Biochemist: How does a binder grip a site made largely of loops, where exposed backbone and polar side chains, readily solvated by water, surround a few nonpolar residues? The target is a bacterial polymerase beta nucleotidyltransferase domain-containing protein.

Its sequence is: MPFGLSETTVRTIHTIFQQHPAIDQVIIYGSRAKGNYKQGSDIDLTLIGDALTHDDLLQIMHEINESSIPYLVDLSIFHDISDPAVREHIQRRGCVFYQKIT

The starting 87-residue minibinder is: MSAETKRLARRLIRLLRSHPRMEGYSEAAQERVAEIVRNFLRKIDRVGGEPRLSERDVERIRRAIRENDPPEDAEGLAEIFEEVARQ

Backbone model:
């Protein structure tokens, strides 16, 4: 199970992302990317895409919250992360969770 | 999780594990359902909110139980959860 998540959970989230063409890529980071997650660990995701807006983030968060997935998802837009050490960490230690199909 | 959400989770899990039909499920299945309930409550955590889940929340958790592959009869487990949540 990738990142300790069922295929159903991953597919549900991917289906939501597929409806938002401004998303180029999504990176998973934190404990699930490192492999040291616990039973209740959050899903830490950051969105990559030059066309992403704050309204996109709010809509995507809404759709995830309305879904049946039994996890808290922490969602951000990568280029809005102010701390460059955090951005570097995500780039170095994060894993591709979703890639836009073109 | 808030203290209120922790209390709700403990109550729901206690009611689930003590339900008469739960004895027919393996320990692994019982723990998996408890895990799903606990995780979902963290998702909808509310400070000072209702001591009971909304009908929409119950349906979402019921779907989570069915869709997150418990090791055996997921429909039966979802039915037990629904009964417990309406108490």
């Amino acid at each position: 199970m990738p990142f300790g998540l069922s295929e159903t959970t991953v597919r549900t989230i991917h289906t939501i992302f597929q409806q938002h063409p401004a998303i180029d890529q999504v990176i998973i980071y934190g404990s699930r990317a490192k492999g040291n997650y616990k039973q209740g660990s959050d899903i830490d995701l950051t969105l990559i895409g030059d066309a992403l807006t704050h309204d996109d983030l709010l809509q995507i968060m809404h759709e995830i919250n309305e879904s049946s997935i039994p996890y808290l998802v922490d969602l951000s837009i990568f280029h809005d992360i102010s701390d460059p050490a955090v951005r570097e960490h995500i780039q170095r230690r994060g894993c591709v969770f979703y890639q836009k199909i073109t | 999780m808030s203290a209120e959400t922790k209390r709700l989770a403990r109550r729901l899990i206690r009611l689930l594990r003590s339900h008469p039909r739960m004895e027919g499920y393996s320990e692994a299945a019982q723990e998996r359902v408890a895990e799903i309930v606990r995780n979902f409550l963290r998702k909808i955590d509310r400070v000072g909110g209702e001591p009971r889940l909304s009908e929409r929340d119950v349906e979402r958790i019921r779907r989570a139980i069915r869709e997150n592959d418990p090791p055996e009869d997921a429909e039966g487990l979802a039915e037990i959860f629904e009964e417990v949540a309406r108490q």

Structural biologist: All structures and binding effects here are computed, not measured. Each mutant of the binder is compared with its parent, the best design so far.

Biochemist: In binder helix 2, R42 salt-bridges target D42 and hydrogen-bonds to the G40 backbone, while K43 bonds to the target backbone at I64, S67 and I69. What is the consequence of R42K/K43R?

Structural biologist: Reduced binding is predicted, with no reliable pose. Both charges survive, so side-chain shape may matter at one or both positions.

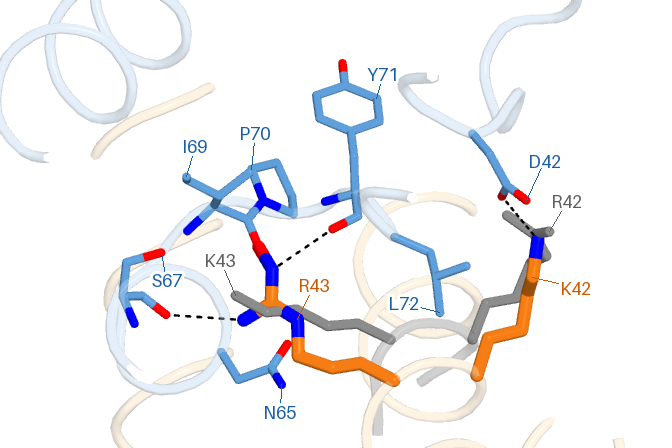
R42K/K43R near target D42, N65 and I69, with old side chains gray, new ones orange and target residues blue. Only one of the repeated predictions is pictured each time, with dashes for its possible hydrogen bonds; the text counts only contacts that most of the models share.

Biochemist: Binder F40 rests on target S68 and P70, which A64 in helix 3 grazes. Should we expect F40I/A64K to help?

Structural biologist: No, expect a decline. The placement is uncertain, but losing the ring or crowding in a lysine could spoil packing around the proline.

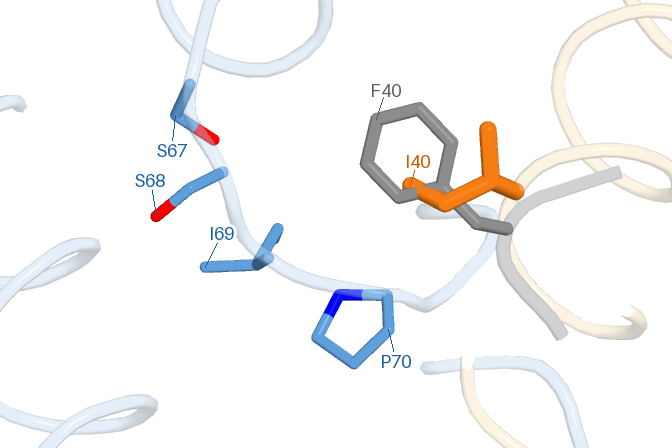
F40I overlaid on the parent's pose, near target S68 and P70.

Biochemist: Binder R32 brushes target Y71, and E67 hydrogen-bonds to target S68. Is R32L/E67L an improvement or a liability?

Structural biologist: A predicted liability, without a convincing pose. Leucine's side chain cannot hydrogen-bond, which may suit these polar edges poorly.

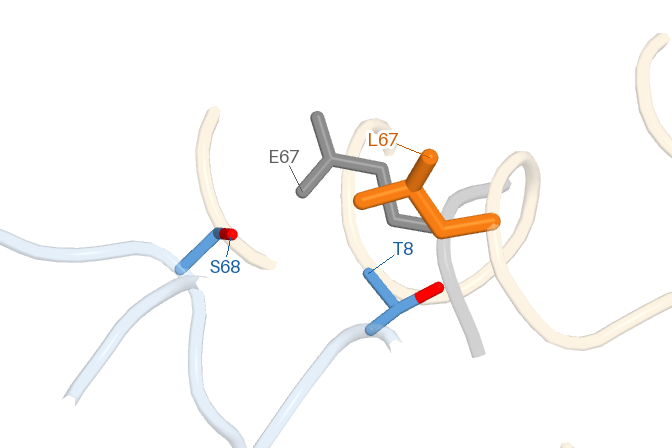
E67L overlaid on the parent's pose, near target T8 and S68.

Biochemist: Binder N39 lies against target P70, which A64 only skims. How should N39Y/A64S affect complex formation?

Structural biologist: It is predicted to be disfavoured. No clear pose emerges; tyrosine might be too bulky, or serine too polar.

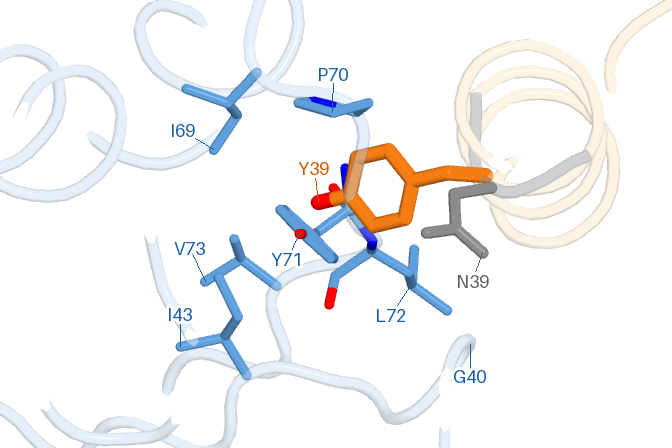
N39Y overlaid on the parent's pose, near target G40, P70 and Y71.

Biochemist: R42Y/E67Q changes the binder's partners for target D42 and S68. Which binds more tightly, mutant or parent?

Structural biologist: The parent, by prediction, so the starting design stays. The mutant's placement is unresolved, though tyrosine cannot replace the salt bridge.

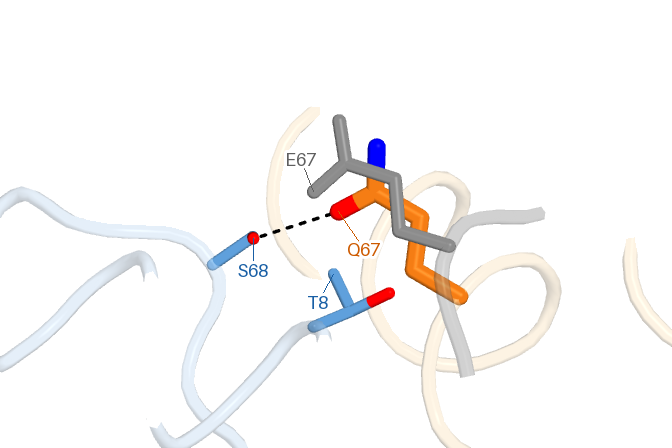
E67Q beside target T8 and S68.

Biochemist: Binder E35 touches target Q39, while N68 bonds to target T9 and touches P70. What does E35Q/N68E do to affinity?

Structural biologist: It raises predicted affinity, making this the parent. Q35 meets target G40, and E68 keeps the old contacts and adds a bond to target S6, plausibly because a carboxylate suits two hydroxyls. Binder R46 gains a bond to the target V73 backbone, while E67 loses its bond. Neither mutation can take sole credit.

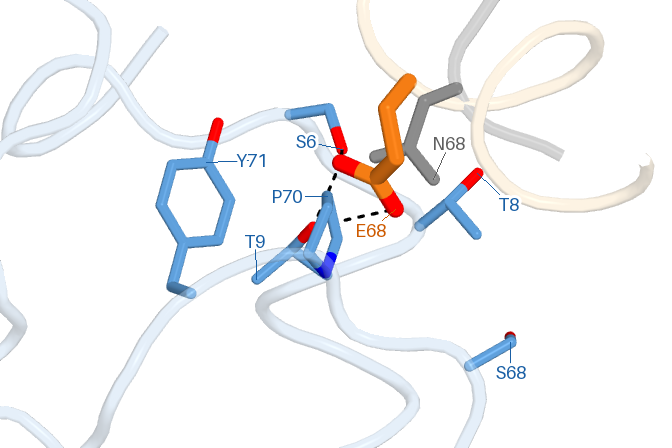
N68E beside target S6, T9 and P70.

Biochemist: Binder N39 now bonds to the target P70 backbone; E75 in helix 4 has no stable contact. Summarise the effect of N39R/E75R.

Structural biologist: Greatly reduced predicted binding, with no dependable pose. Arginine may be too long for asparagine's niche, though the charge reversal could also hurt.

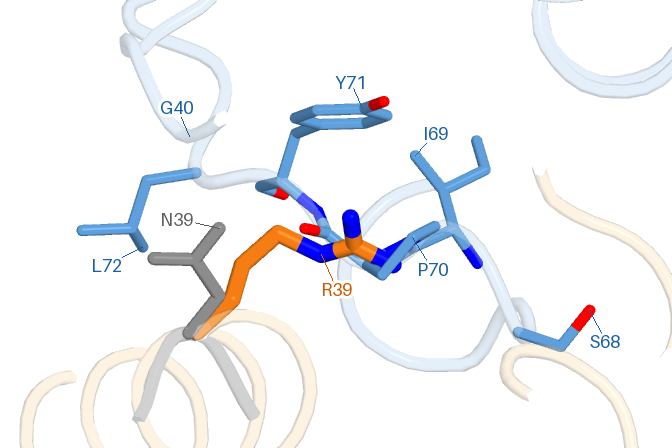
N39R overlaid on the parent's pose, near target G40, P70 and Y71.

Biochemist: Binder R60 bonds to the target backbone at N65, E66 and S67; K6 in helix 1 is off the interface. Would K6R/R60K improve things?

Structural biologist: No, expect no meaningful change, so the parent stays. K60 trades those bonds for a salt bridge to target E66, perhaps an even exchange.

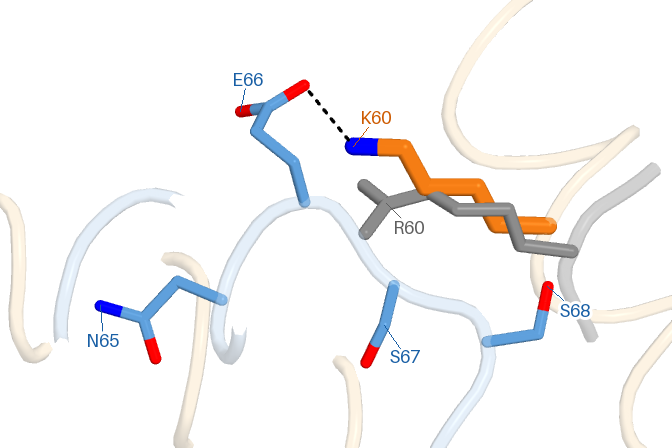
R60K beside target N65, E66 and S67.

Biochemist: In this parent, binder R32 hydrogen-bonds to target Y71, and R60 holds that same backbone stretch. Does R32W/R60K help or hurt?

Structural biologist: It improves predicted binding, and both mutations are kept. K60 engages target E66 through backbone and charge, and touches S68. R60K's earlier neutral showing points toward tryptophan, but W32's glancing contact with target Q39 hardly explains the gain.

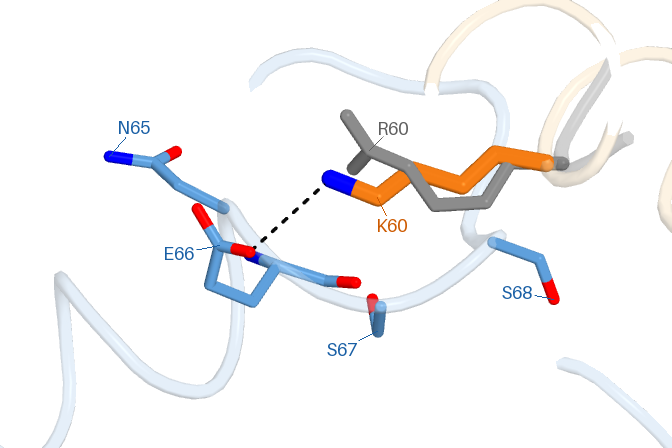
R60K beside target E66 and S68.

Biochemist: In binder helix 3, R62 has no lasting contact and E67 just reaches target T8. Predict complex formation for R62K/E67D.

Structural biologist: It is predicted to be favoured, and both carry forward. D67 settles against target T8 while K62 stays uninvolved. The shorter acid may fit better, though its effect isn't isolated.

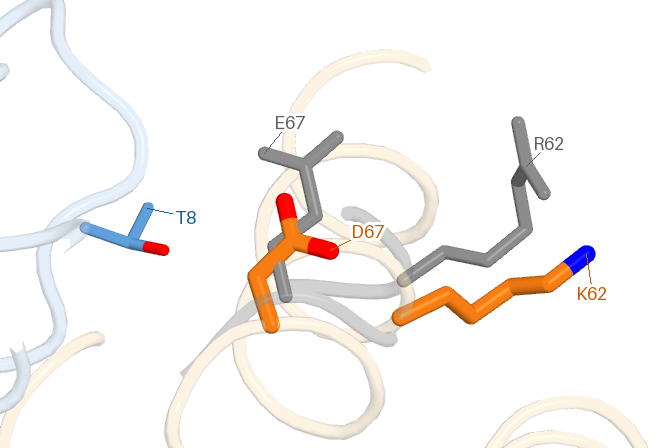
R62K/E67D with target T8.

Biochemist: Binder W32 now leans on target Q39, and K60 holds target E66. Which binds more tightly, W32A/K60R or the parent?

Structural biologist: The parent, by a wide predicted margin. A32 loses contact, R60 swaps the salt bridge for a bond to the target N65 backbone, and binder N39 releases target G40 and Y71. Losing the large ring may loosen that whole edge, though R60 could contribute.

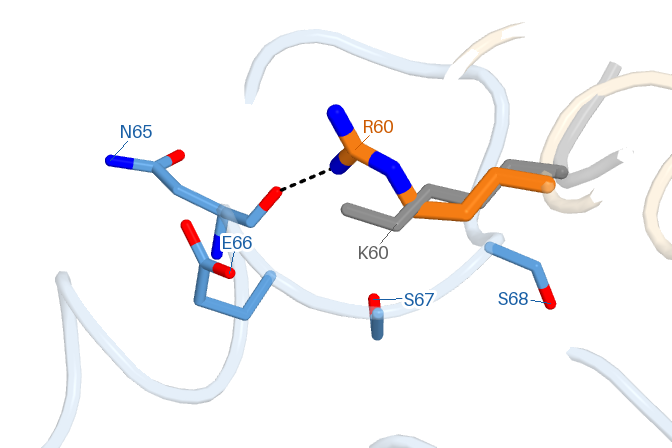
K60R beside target N65 and E66.

Biochemist: Binder I36 sits on target P70, with K60 still paired to target E66. What does I36V/K60N do to affinity?

Structural biologist: It lowers modelled affinity. V36 retains the proline contact and N60 the backbone bond, but the salt bridge disappears, as does N39's bond to target G40. The missing charge is one plausible cause.

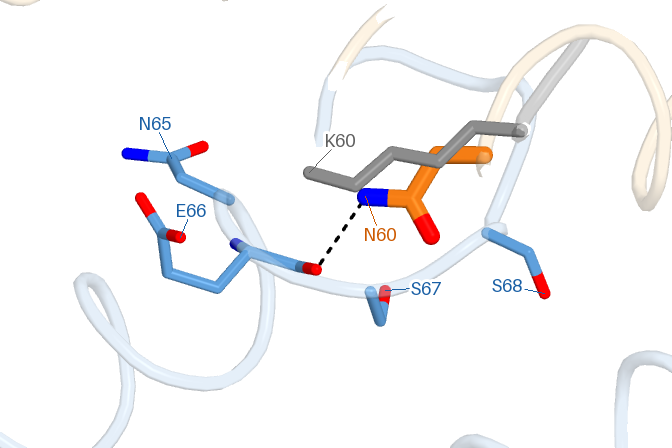
K60N beside target E66 and S68.

Biochemist: Binder N39 bonds to the target backbone at G40 and P70, and E68 to target S6 and T9. What follows from N39S/E68L?

Structural biologist: Sharply reduced binding is predicted, and the pose is uncertain. Serine may be too short to span both loops, and leucine cannot bond to the hydroxyls.

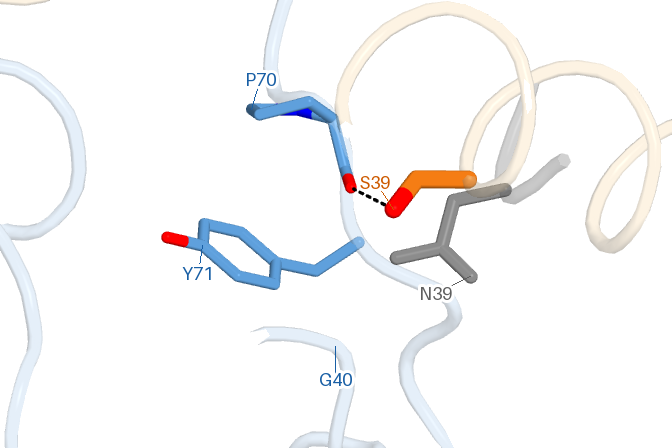
N39S beside target G40, P70 and Y71.

Biochemist: Binder L8 and L41 lack stable target contacts, while R63 touches target S68. Should L8F/L41Y/R63Q improve the binder?

Structural biologist: Yes, improvement is expected, and all three stay. Q63 still touches target S68 and neither ring engages the target, so the contacts leave this unexplained.

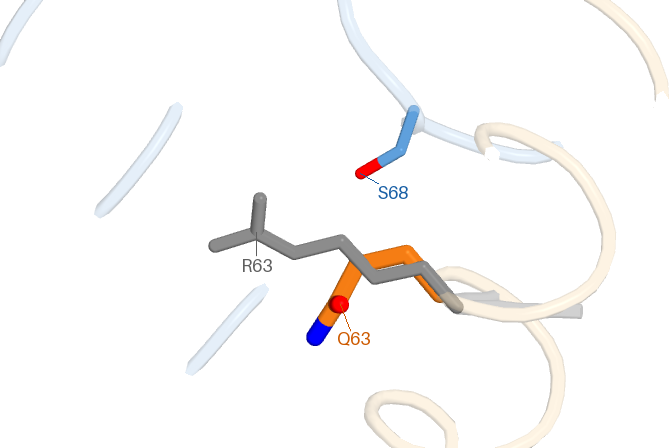
R63Q beside target S68.

Biochemist: Binder K43 touches target N65 and bonds to the S67 and I69 backbone; D73 in helix 4 is off the interface. Is K43R/D73E a gain or a liability?

Structural biologist: A predicted liability, so the parent stands. R43 adds bonds to the target backbone at I64 and N65, while K60 shifts its backbone bond from target E66 to N65. Extra bonds need not mean a better design.

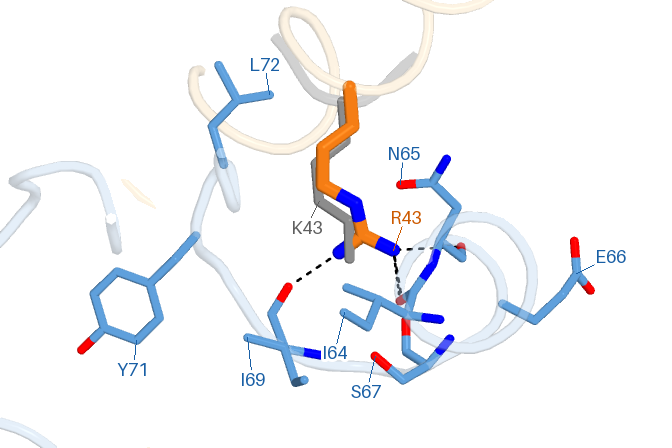
K43R beside target I64, N65, S67 and I69.

Biochemist: And complex formation with K43R/D69I? K43 has those same contacts, and D69, in a binder loop, has no steady ones.

Structural biologist: It is predicted to be favoured, and both are kept. R43 bonds to the target backbone at N65, S67 and I69 and lies against Y71 and L72, while W32 gains target G40 and Y71. The new isoleucine stays off the target. Since K43R also appears in a worse mutant of the same parent, its companion seems decisive, for reasons the contacts don't settle.

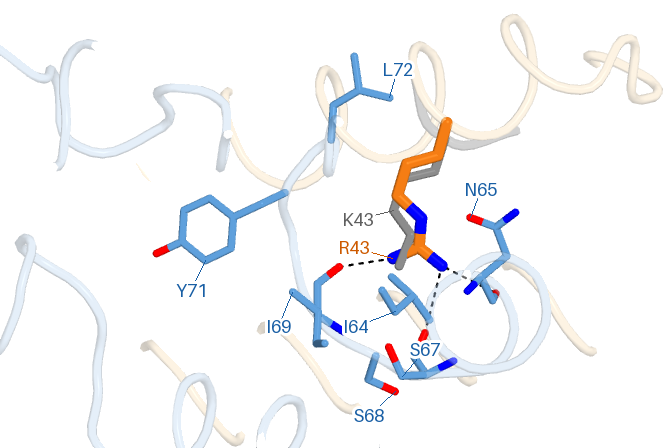
K43R beside target N65, I69, Y71 and L72.

Biochemist: Which design is best overall?

Structural biologist: That one, predicted to be far better than the start. It carries L8F/R32W/E35Q/L41Y/K43R/R60K/R62K/R63Q/E67D/N68E/D69I.

Its sequence is: MSAETKRFARRLIRLLRSHPRMEGYSEAAQEWVAQIVRNFYRRIDRVGGEPRLSERDVEKIKQAIRDEIPPEDAEGLAEIFEEVARQ

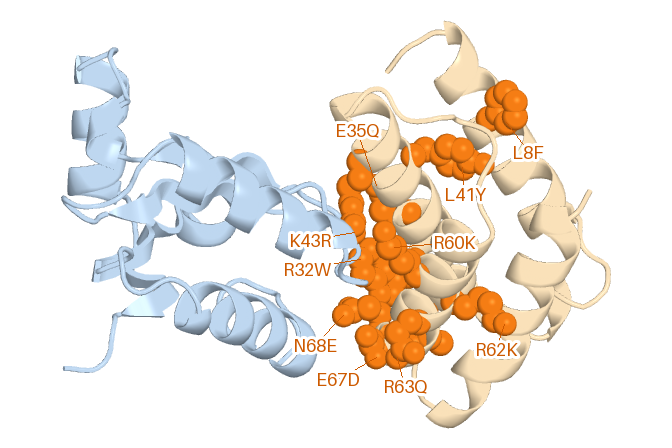
The final complex, with the target pale blue, the binder pale orange and side chains that differ from the start as orange spheres.

Biochemist: So what does this target want from a binder?

Structural biologist: The predictions favour nonpolar packing around target P70, from binder I36, F40 and A64, with W32 covering target Q39, G40 and Y71. They favour hydrogen-bond donors for the exposed backbone: a compact N39, R46, and lysine or arginine at binder position 43, depending on context. Binder R42 pairs with target D42, R56 and K60 with target E66, and acidic E68 with the hydroxyls of target S6 and T9, while D67 rests on target T8.

They disfavour mutants that replace binder N39 or R42, strip the ring from W32 or F40, neutralise K60, or put leucine at 67 or 68. Every mutation comes with others, so these preferences remain inferences.